Recognition of a VOC domain-containing protein by a minibinder

The target was a VOC domain-containing protein, a member of the vicinal oxygen chelate family. Its site comprised a loop, a short strand and a helix near the C-terminus, together with the chain's tail and a neighbouring helix and loop.

Target sequence: MFPGTLYETHVKTKNLEVAKEFYTKLGLFHARTIEERRVAFFWFDKENKKEQMLGIWEVSEEAFHTSHFAFKVNYEEIIHAREWLLNKGINPRAAFGLEPSEPMVQTWTPSANLYFYDPDGNSLEFLCLLPEKKKVKQDVMYLSEWESLGSEE

Starting minibinder, 86 residues: DTTIRKFDDRVDVTYDGETYTFPMSDFTVDENKGRPFLETSRALSDNAKLVVPLIKNLSGNFKVAVFYYYSDEDGDYAYLLARKKL

Predicted structure:
């Protein structure tokens, strides 16, 4: 059924070897490098090889621009994502006026989110879909604040 | 408006022109072994509460928040009016 689902996305890099090292450290699985095009492809999931992939294209400084994408994770992963990133030497970043001390919630999805950068400044995100909608006026809040709404008397 | 001010011995919440004072002992913290911060909730009015938001089973930065609650025929709503890191 058209248009189908997302199969692949691309980001640009100014240094393919540095980018390959980063995405390998992050846990993606190298699929292929095509040297004449200066592109590397990675699978997202070891068990579902060839289901979704990331293309990483080396470009000149003049052609470079940042992109954004998110990894879908589960709840146990998102609540520990800050520590996981820090253990890999990656600092999560502030977003929407909130500190990266815990996941934040986009209240309309709803989803819990944590943001960070790759070496080129591409914006990356861990995202966990949340099961319960709640009626709140803010577009974004801390996950702890979101969960306190469910413990009201 | 709504503001939260932290002092060494207390937290002051100004809501709707009134200031409410809560001793810091109301915000018990056990930092060892990830033991949860004791959840507290204090009424500021029929519709507003001071709460201590926590992620279950996760140690972290503690804070307080003021929520306003409003109900109509379409359901119950919450508004975050203020937050303050402790």
């Amino acid at each position: 059924m058209f248009p189908g689902t997302l199969y692949e996305t691309h980001v640009k890099t100014k240094n393919l070897e540095v980018a390959k090292e980063f995405y390998t450290k992050l846990g993606l699985f190298h699929a292929r490098t095509i040297e004449e095009r200066r592109v590397a492809f990675f699978w997202f999931d070891k068990e579902n090889k060839k289901e979704q992939m990331l293309g990483i294209w080396e470009v000149s400084e003049e052609a470079f621009h940042t992109s954004h994408f998110a990894f879908k994770v589960n709840y146990e992963e998102i609540i520990h994502a800050r520590e996981w990133l820090l253990n890999k030497g990656i600092n999560p970043r502030a977003a929407f006026g909130l500190e990266p001390s815990e996941p934040m919630v986009q209240t309309w999805t709803p989803s819990a989110n944590l943001y960070f950068y790759d070496p080129d400044g591409n914006s990356l995100e861990f995202l966990c879909l949340l099961p319960e909608k709640k009626k709140v006026k803010q577009d974004v809040m801390y996950l702890s604040e979101w969960e306190s709404l469910g413990s009201e008397e | 408006d709504t503001t939260i001010r932290k002092f060494d011995d207390r937290v002051d919440v100004t809501y709707d022109g009134e200031t409410y004072t809560f001793p810091m002992s109301d915000f018990t913290v056990d930092e060892n072994k990830g033991r949860p911060f004791l959840e507290t909730s204090r009424a500021l009015s029929d519709n507003a509460k001071l709460v201590v938001p926590l992620i279950k089973n996760l140690s972290g930065n503690f804070k307080v928040a003021v929520f306003y609650y409003y109900s109509d025929e379409d359901g119950d709503y919450a508004y975050l009016l203020a937050r303050k890191k402790l």

The binder's last strand formed backbone hydrogen bonds with target K135, K137 and Q138, while side chains from several strands met the target around Y142, S144 and E145. All structures were computed, as was the effect of each change on binding, and nothing was measured. Each step applied one or two swaps to the template, the best design up to that point.

The first step, R83H, replaced a last-strand arginine that lay against target Y142 and formed a salt bridge with E145. The variant ranked worse. Histidine touched both residues and hydrogen-bonded to E145, but the pose shifted. A short, mostly neutral ring was probably a poor substitute for a long cation beside this glutamate.

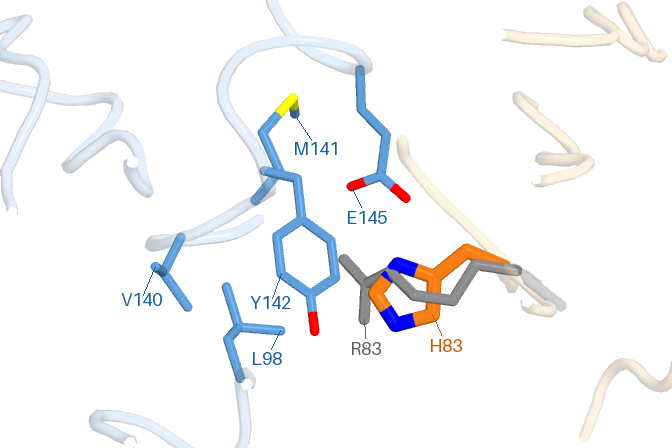
R83H near target Y142 and E145, with the old side chain gray, the new one orange and target residues blue. These views use one predicted model apiece and draw its polar contacts as dashes; the description keeps to bonds found in a majority of the models.

A78V, on the same strand, altered an alanine whose backbone paired with those of target K135 and K137. Predicted binding was reduced, and the binder could not be placed reliably. A branched side chain may have hindered the pairing in this particular template.

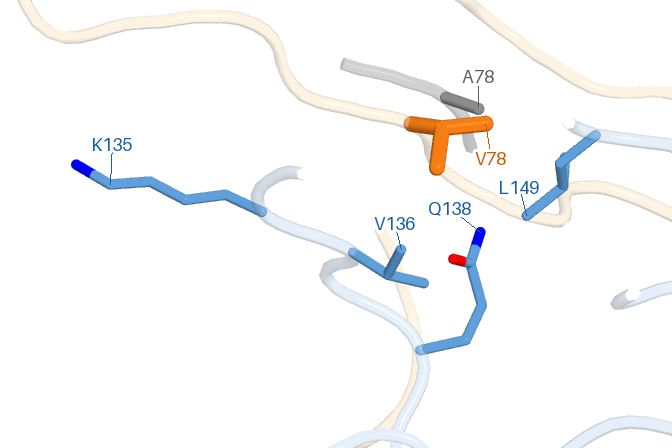
A78V beside target K135, V136, Q138 and L149.

R83Y put tyrosine in place of the arginine that met target Y142 and E145. This was a far poorer predicted binder, with no dependable pose. As with histidine, loss of the charge pair was a plausible cause, perhaps compounded by the larger ring.

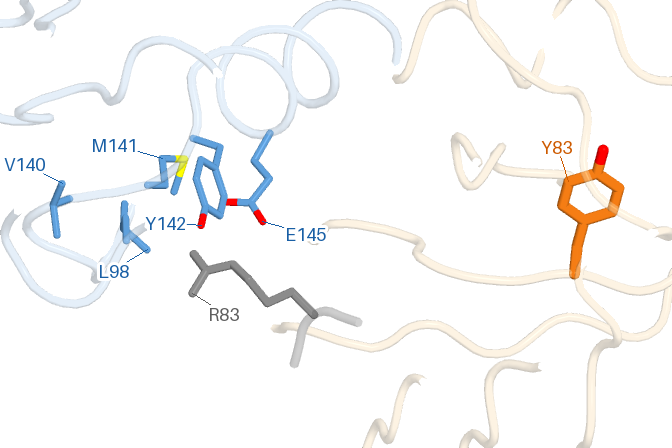
R83Y laid onto the earlier design's pose, near target Y142 and E145.

K63F, on the seventh strand, removed a lysine that formed a salt bridge with target E102, hydrogen-bonded to S144 and touched Y142 and E145. The modelled interface improved, and the variant became the template. Phenylalanine itself made no consistent contact. The binder shifted, bringing its K33 to target S148 and L149 while its P53 and I55 lost some contacts, so the benefit may have come from the new seating.

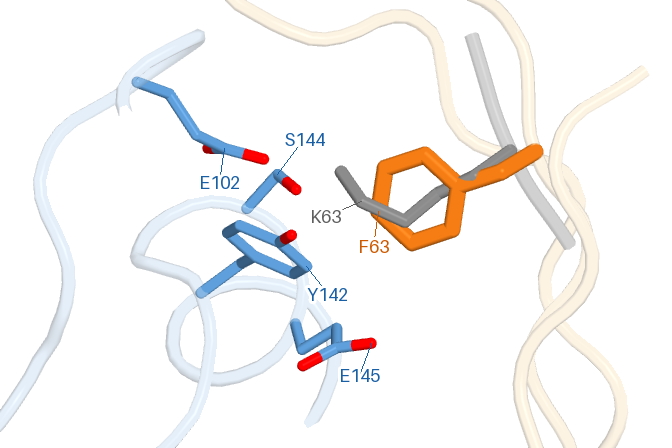
K63F with target E102, Y142, S144 and E145.

A78Q placed glutamine at the position paired with target K135 and K137. Predicted binding was weaker. The backbone bonds survived, glutamine reached target L149, and binder L58 met target P103. These added contacts did not explain the loss.

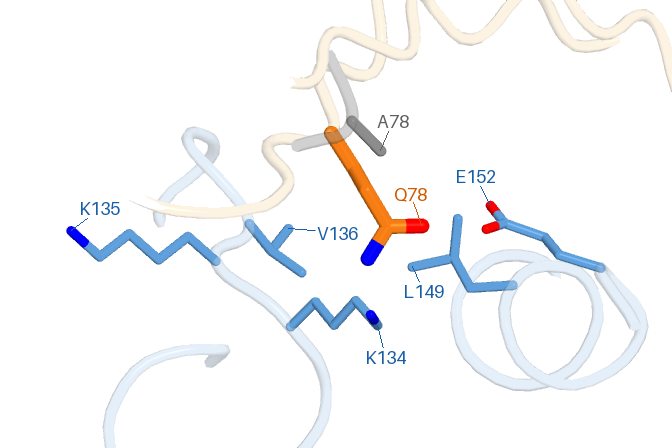
A78Q among target K135, V136, L149 and E152.

D30R+K85F changed residues on the fourth and last strands, neither in regular contact with the target. The pair ranked far better and was carried forward in the template. F85 rested against target Y142, while R30 found no lasting partner. Binder N32 engaged target E147 and binder R35 hydrogen-bonded to target Y75, as the K33 contacts disappeared. Aromatic contact may have helped, as may replacing an acid with a base near the target's acidic tail, but the swaps were not tested separately.

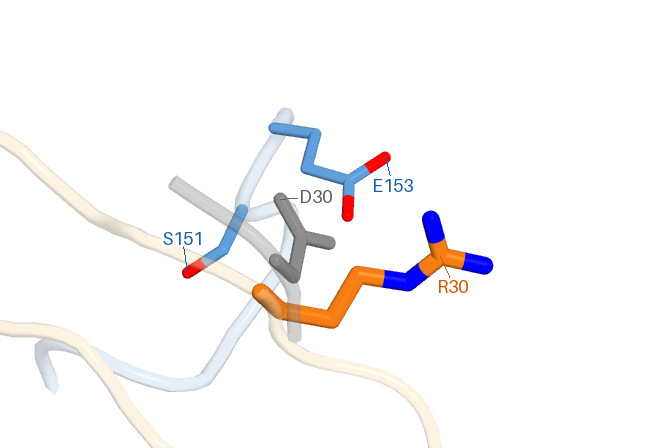
D30R with target S151 and E153.

A78V was then applied to this template, where the alanine still paired with target K135 and K137. Predicted binding was essentially unchanged. Valine kept the backbone bonds, although binder Y77 moved from target K135 to K137 and binder Y69 and D74 lost contacts. Tolerance of a larger residue here apparently depended on the rest of the interface. The template retained alanine.

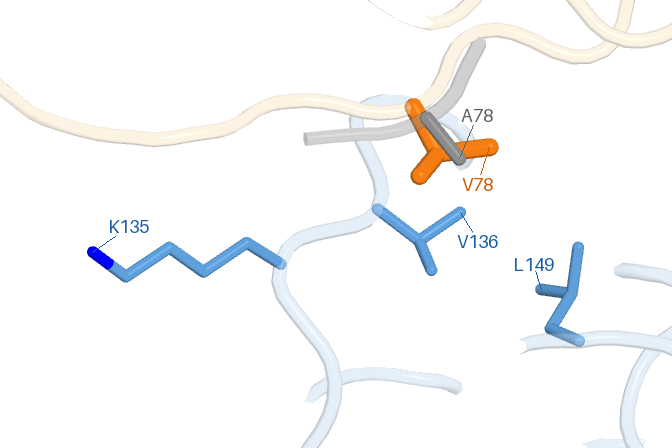
A78V next to target K135, V136 and L149.

R35N+L80N replaced a fifth-strand arginine, bonded to target Y75 and E147, and a last-strand leucine that touched target Q138 and hydrogen-bonded to it through the backbone. Predicted binding was much weaker, and no trustworthy pose emerged. Asparagine offers neither arginine's charge and reach nor leucine's nonpolar surface, so either loss could have been responsible.

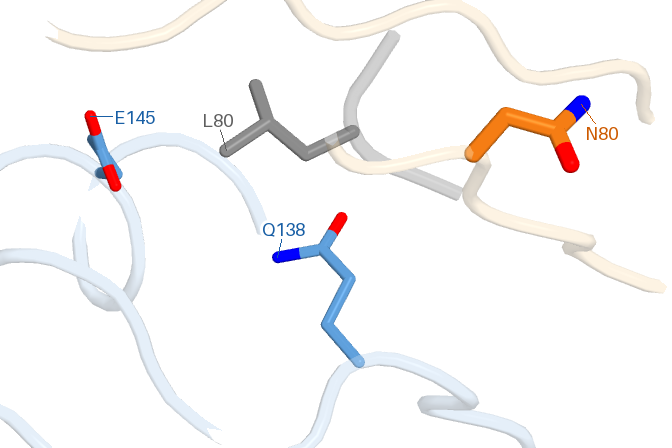
L80N with target Q138 and E145.

N32F, on the fourth strand, exchanged an asparagine that touched target E147 and hydrogen-bonded to its backbone. The variant ranked about level with the template and was not kept. The ring lay against E147 without the hydrogen bond, suggesting that the bond was dispensable or that broader contact compensated.

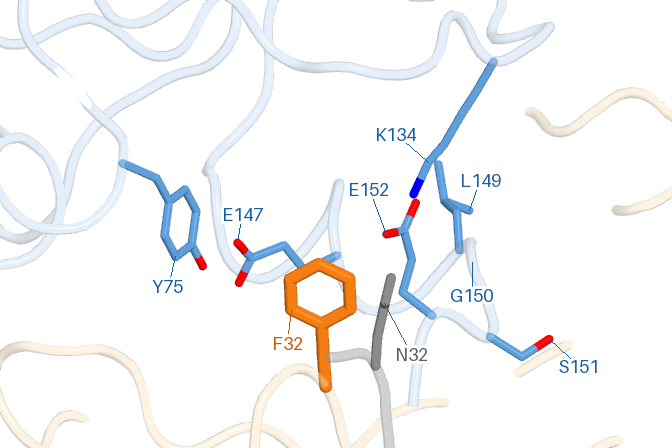
N32F near target Y75, E147 and L149 to E152.

E31R+P53R changed a fourth-strand glutamate that grazed target S151 and E153, and a sixth-strand proline resting on target S148. Predicted binding stayed about the same, and the template stood. R31 only brushed target E152, while R53 kept the S148 contact and added a hydrogen bond to its backbone. Binder F67 and Y69 lost contact with target E145 and L149, respectively, possibly cancelling any gain.

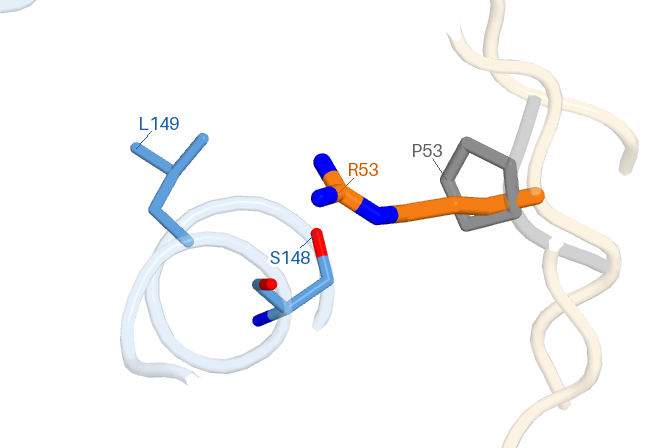
P53R beside target S148 and L149.

V29M+Y79L altered a fourth-strand valine with no regular target partner and a last-strand tyrosine lying against target K137. The ranking hardly moved, and neither swap was retained. M29 remained unengaged and L79 still met K137, whose long side chain seemed to accept an aliphatic neighbour as readily as an aromatic one.

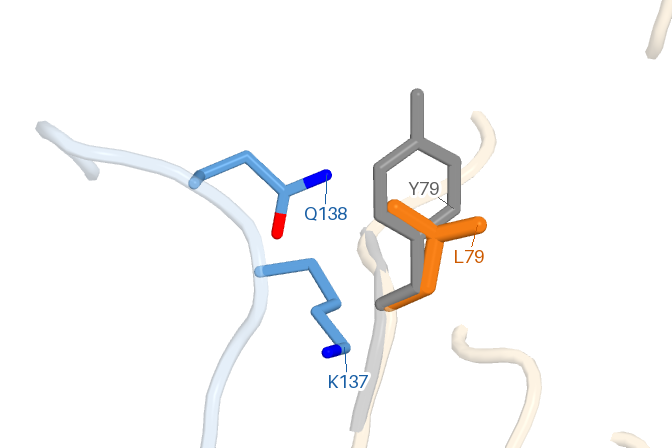
Y79L with target K137 and Q138.

L58N replaced a loop leucine nestled against target I79 and E102. The modelled interface deteriorated. Asparagine hydrogen-bonded to the I79 backbone but lost leucine's close packing, implying that this patch favored nonpolar cover over an extra polar bond.

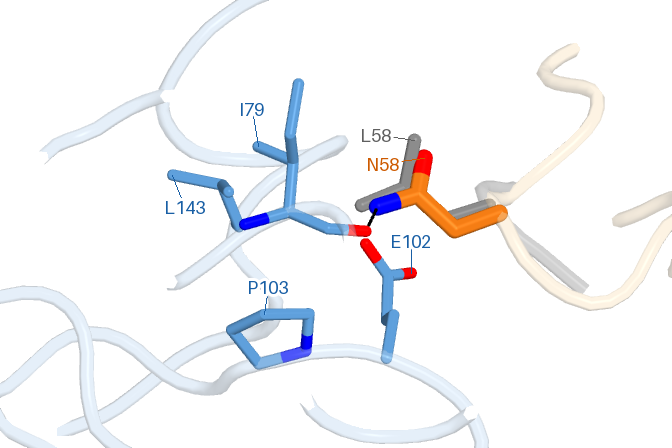
L58N among target I79, E102, P103 and L143.

F37Y added a hydroxyl to a fifth-strand ring that lay over target S148 and S151. Predicted binding was about unchanged, so phenylalanine stayed. Tyrosine hydrogen-bonded to S151 and the S148 backbone, but these bonds may only have repaid the cost of displacing water.

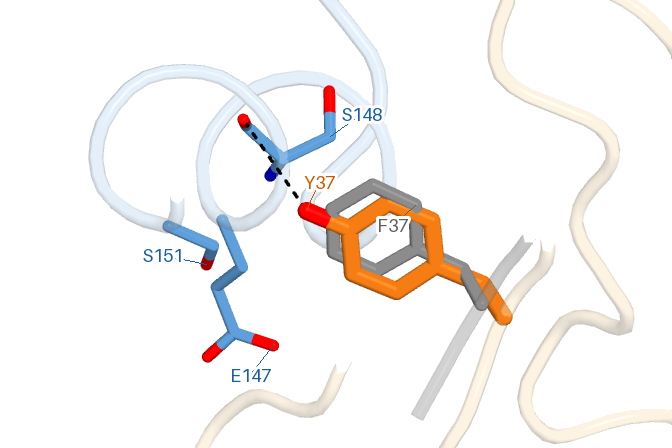
F37Y near target E147, S148 and S151.

N57S+Y70W changed a sixth-strand asparagine touching target E102 and a seventh-strand tyrosine without a consistent contact. The variant was a poorer predicted binder. W70 reached target K137, but S57 merely skimmed target E102 and S144, and binder S59 lost its hydrogen bond to target R82. Loosening around this binder loop may have outweighed the new contact.

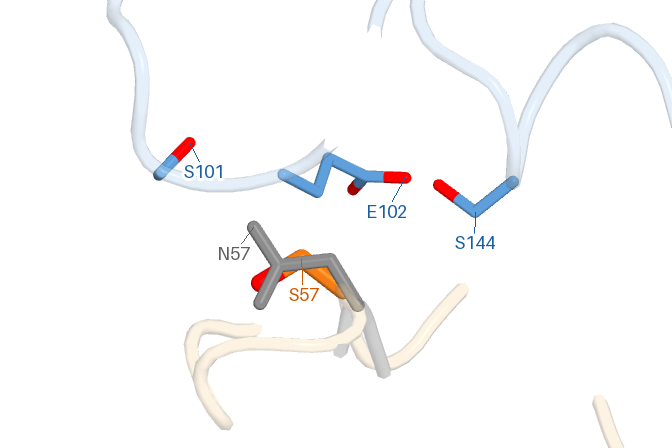
N57S with target S101, E102 and S144.

I55T+R83V replaced a sixth-strand isoleucine resting on target S144 and the arginine engaging target Y142 and E145. The pair ranked far worse. T55 scarcely reached target S148, and V83 touched E145 with no salt bridge. Binder N57 and S59 also parted from target E102 and R82, respectively. The loss of charge fitted the earlier R83 results, though I55T could have contributed.

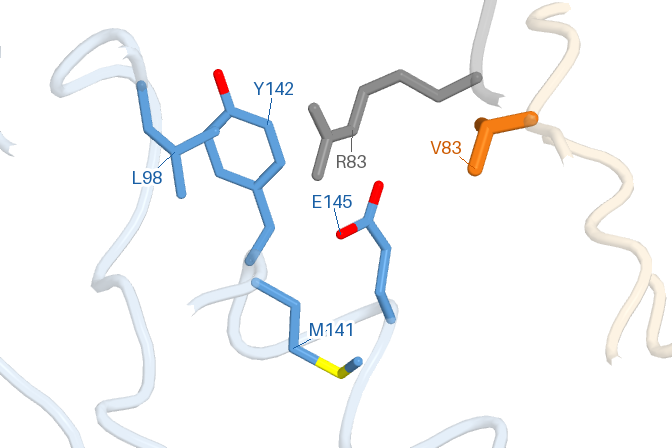
R83V near target L98, M141, Y142 and E145.

E31R+N57T changed the glutamate at the fringe of target S151 and E153 and the asparagine against target E102. Predicted binding was greatly reduced. R31 held no contact and T57 still touched E102, but the bond from binder S59 to target R82 was again absent. Since E31R had been tolerated alongside P53R, N57T was the likelier cause, although it was never tested alone.

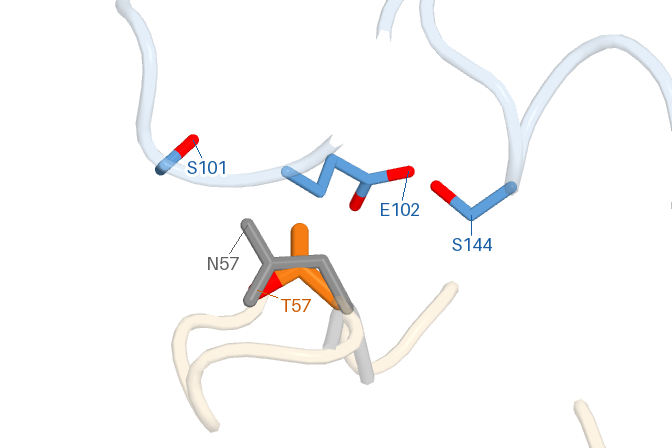
N57T beside target S101, E102 and S144.

The best design overall carried D30R+K63F+K85F. It was a far better predicted binder than the start, with a confidently modelled interface in which binder F63 now lay against target E145.

Final sequence: DTTIRKFDDRVDVTYDGETYTFPMSDFTVRENKGRPFLETSRALSDNAKLVVPLIKNLSGNFFVAVFYYYSDEDGDYAYLLARKFL

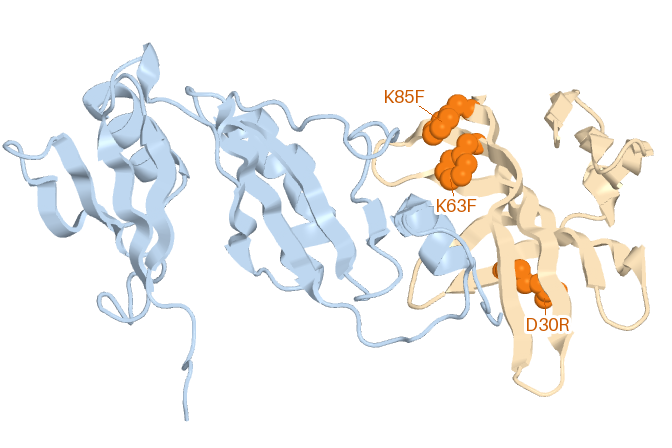
The final complex, with the target pale blue, the binder pale orange and side chains differing from the start as orange spheres.

Against this target, the predictions favored a binder strand paired through its backbone with target K135 and K137, with alanine the safest residue at binder position 78. They favored arginine at binder 83 for target E145 and, on less direct evidence, arginine at 35 for target Y75 and E147 and leucine at 80 for target Q138. Nonpolar side chains suited the other main binder positions: leucine at 58 against target I79, phenylalanine at 63, and phenylalanine at 85 against target Y142, the last assessed only together with R30. Binder N57 appeared worth preserving, along with the bond from binder S59 to target R82.

The changes to avoid, by the same predictions, were removing the charge at binder 83, making 58 polar and disturbing 57 and its adjoining loop. Binder positions 32, 37, 53 and 79 were more permissive, and extra hydrogen bonds to target S148 or S151 brought no predicted advantage.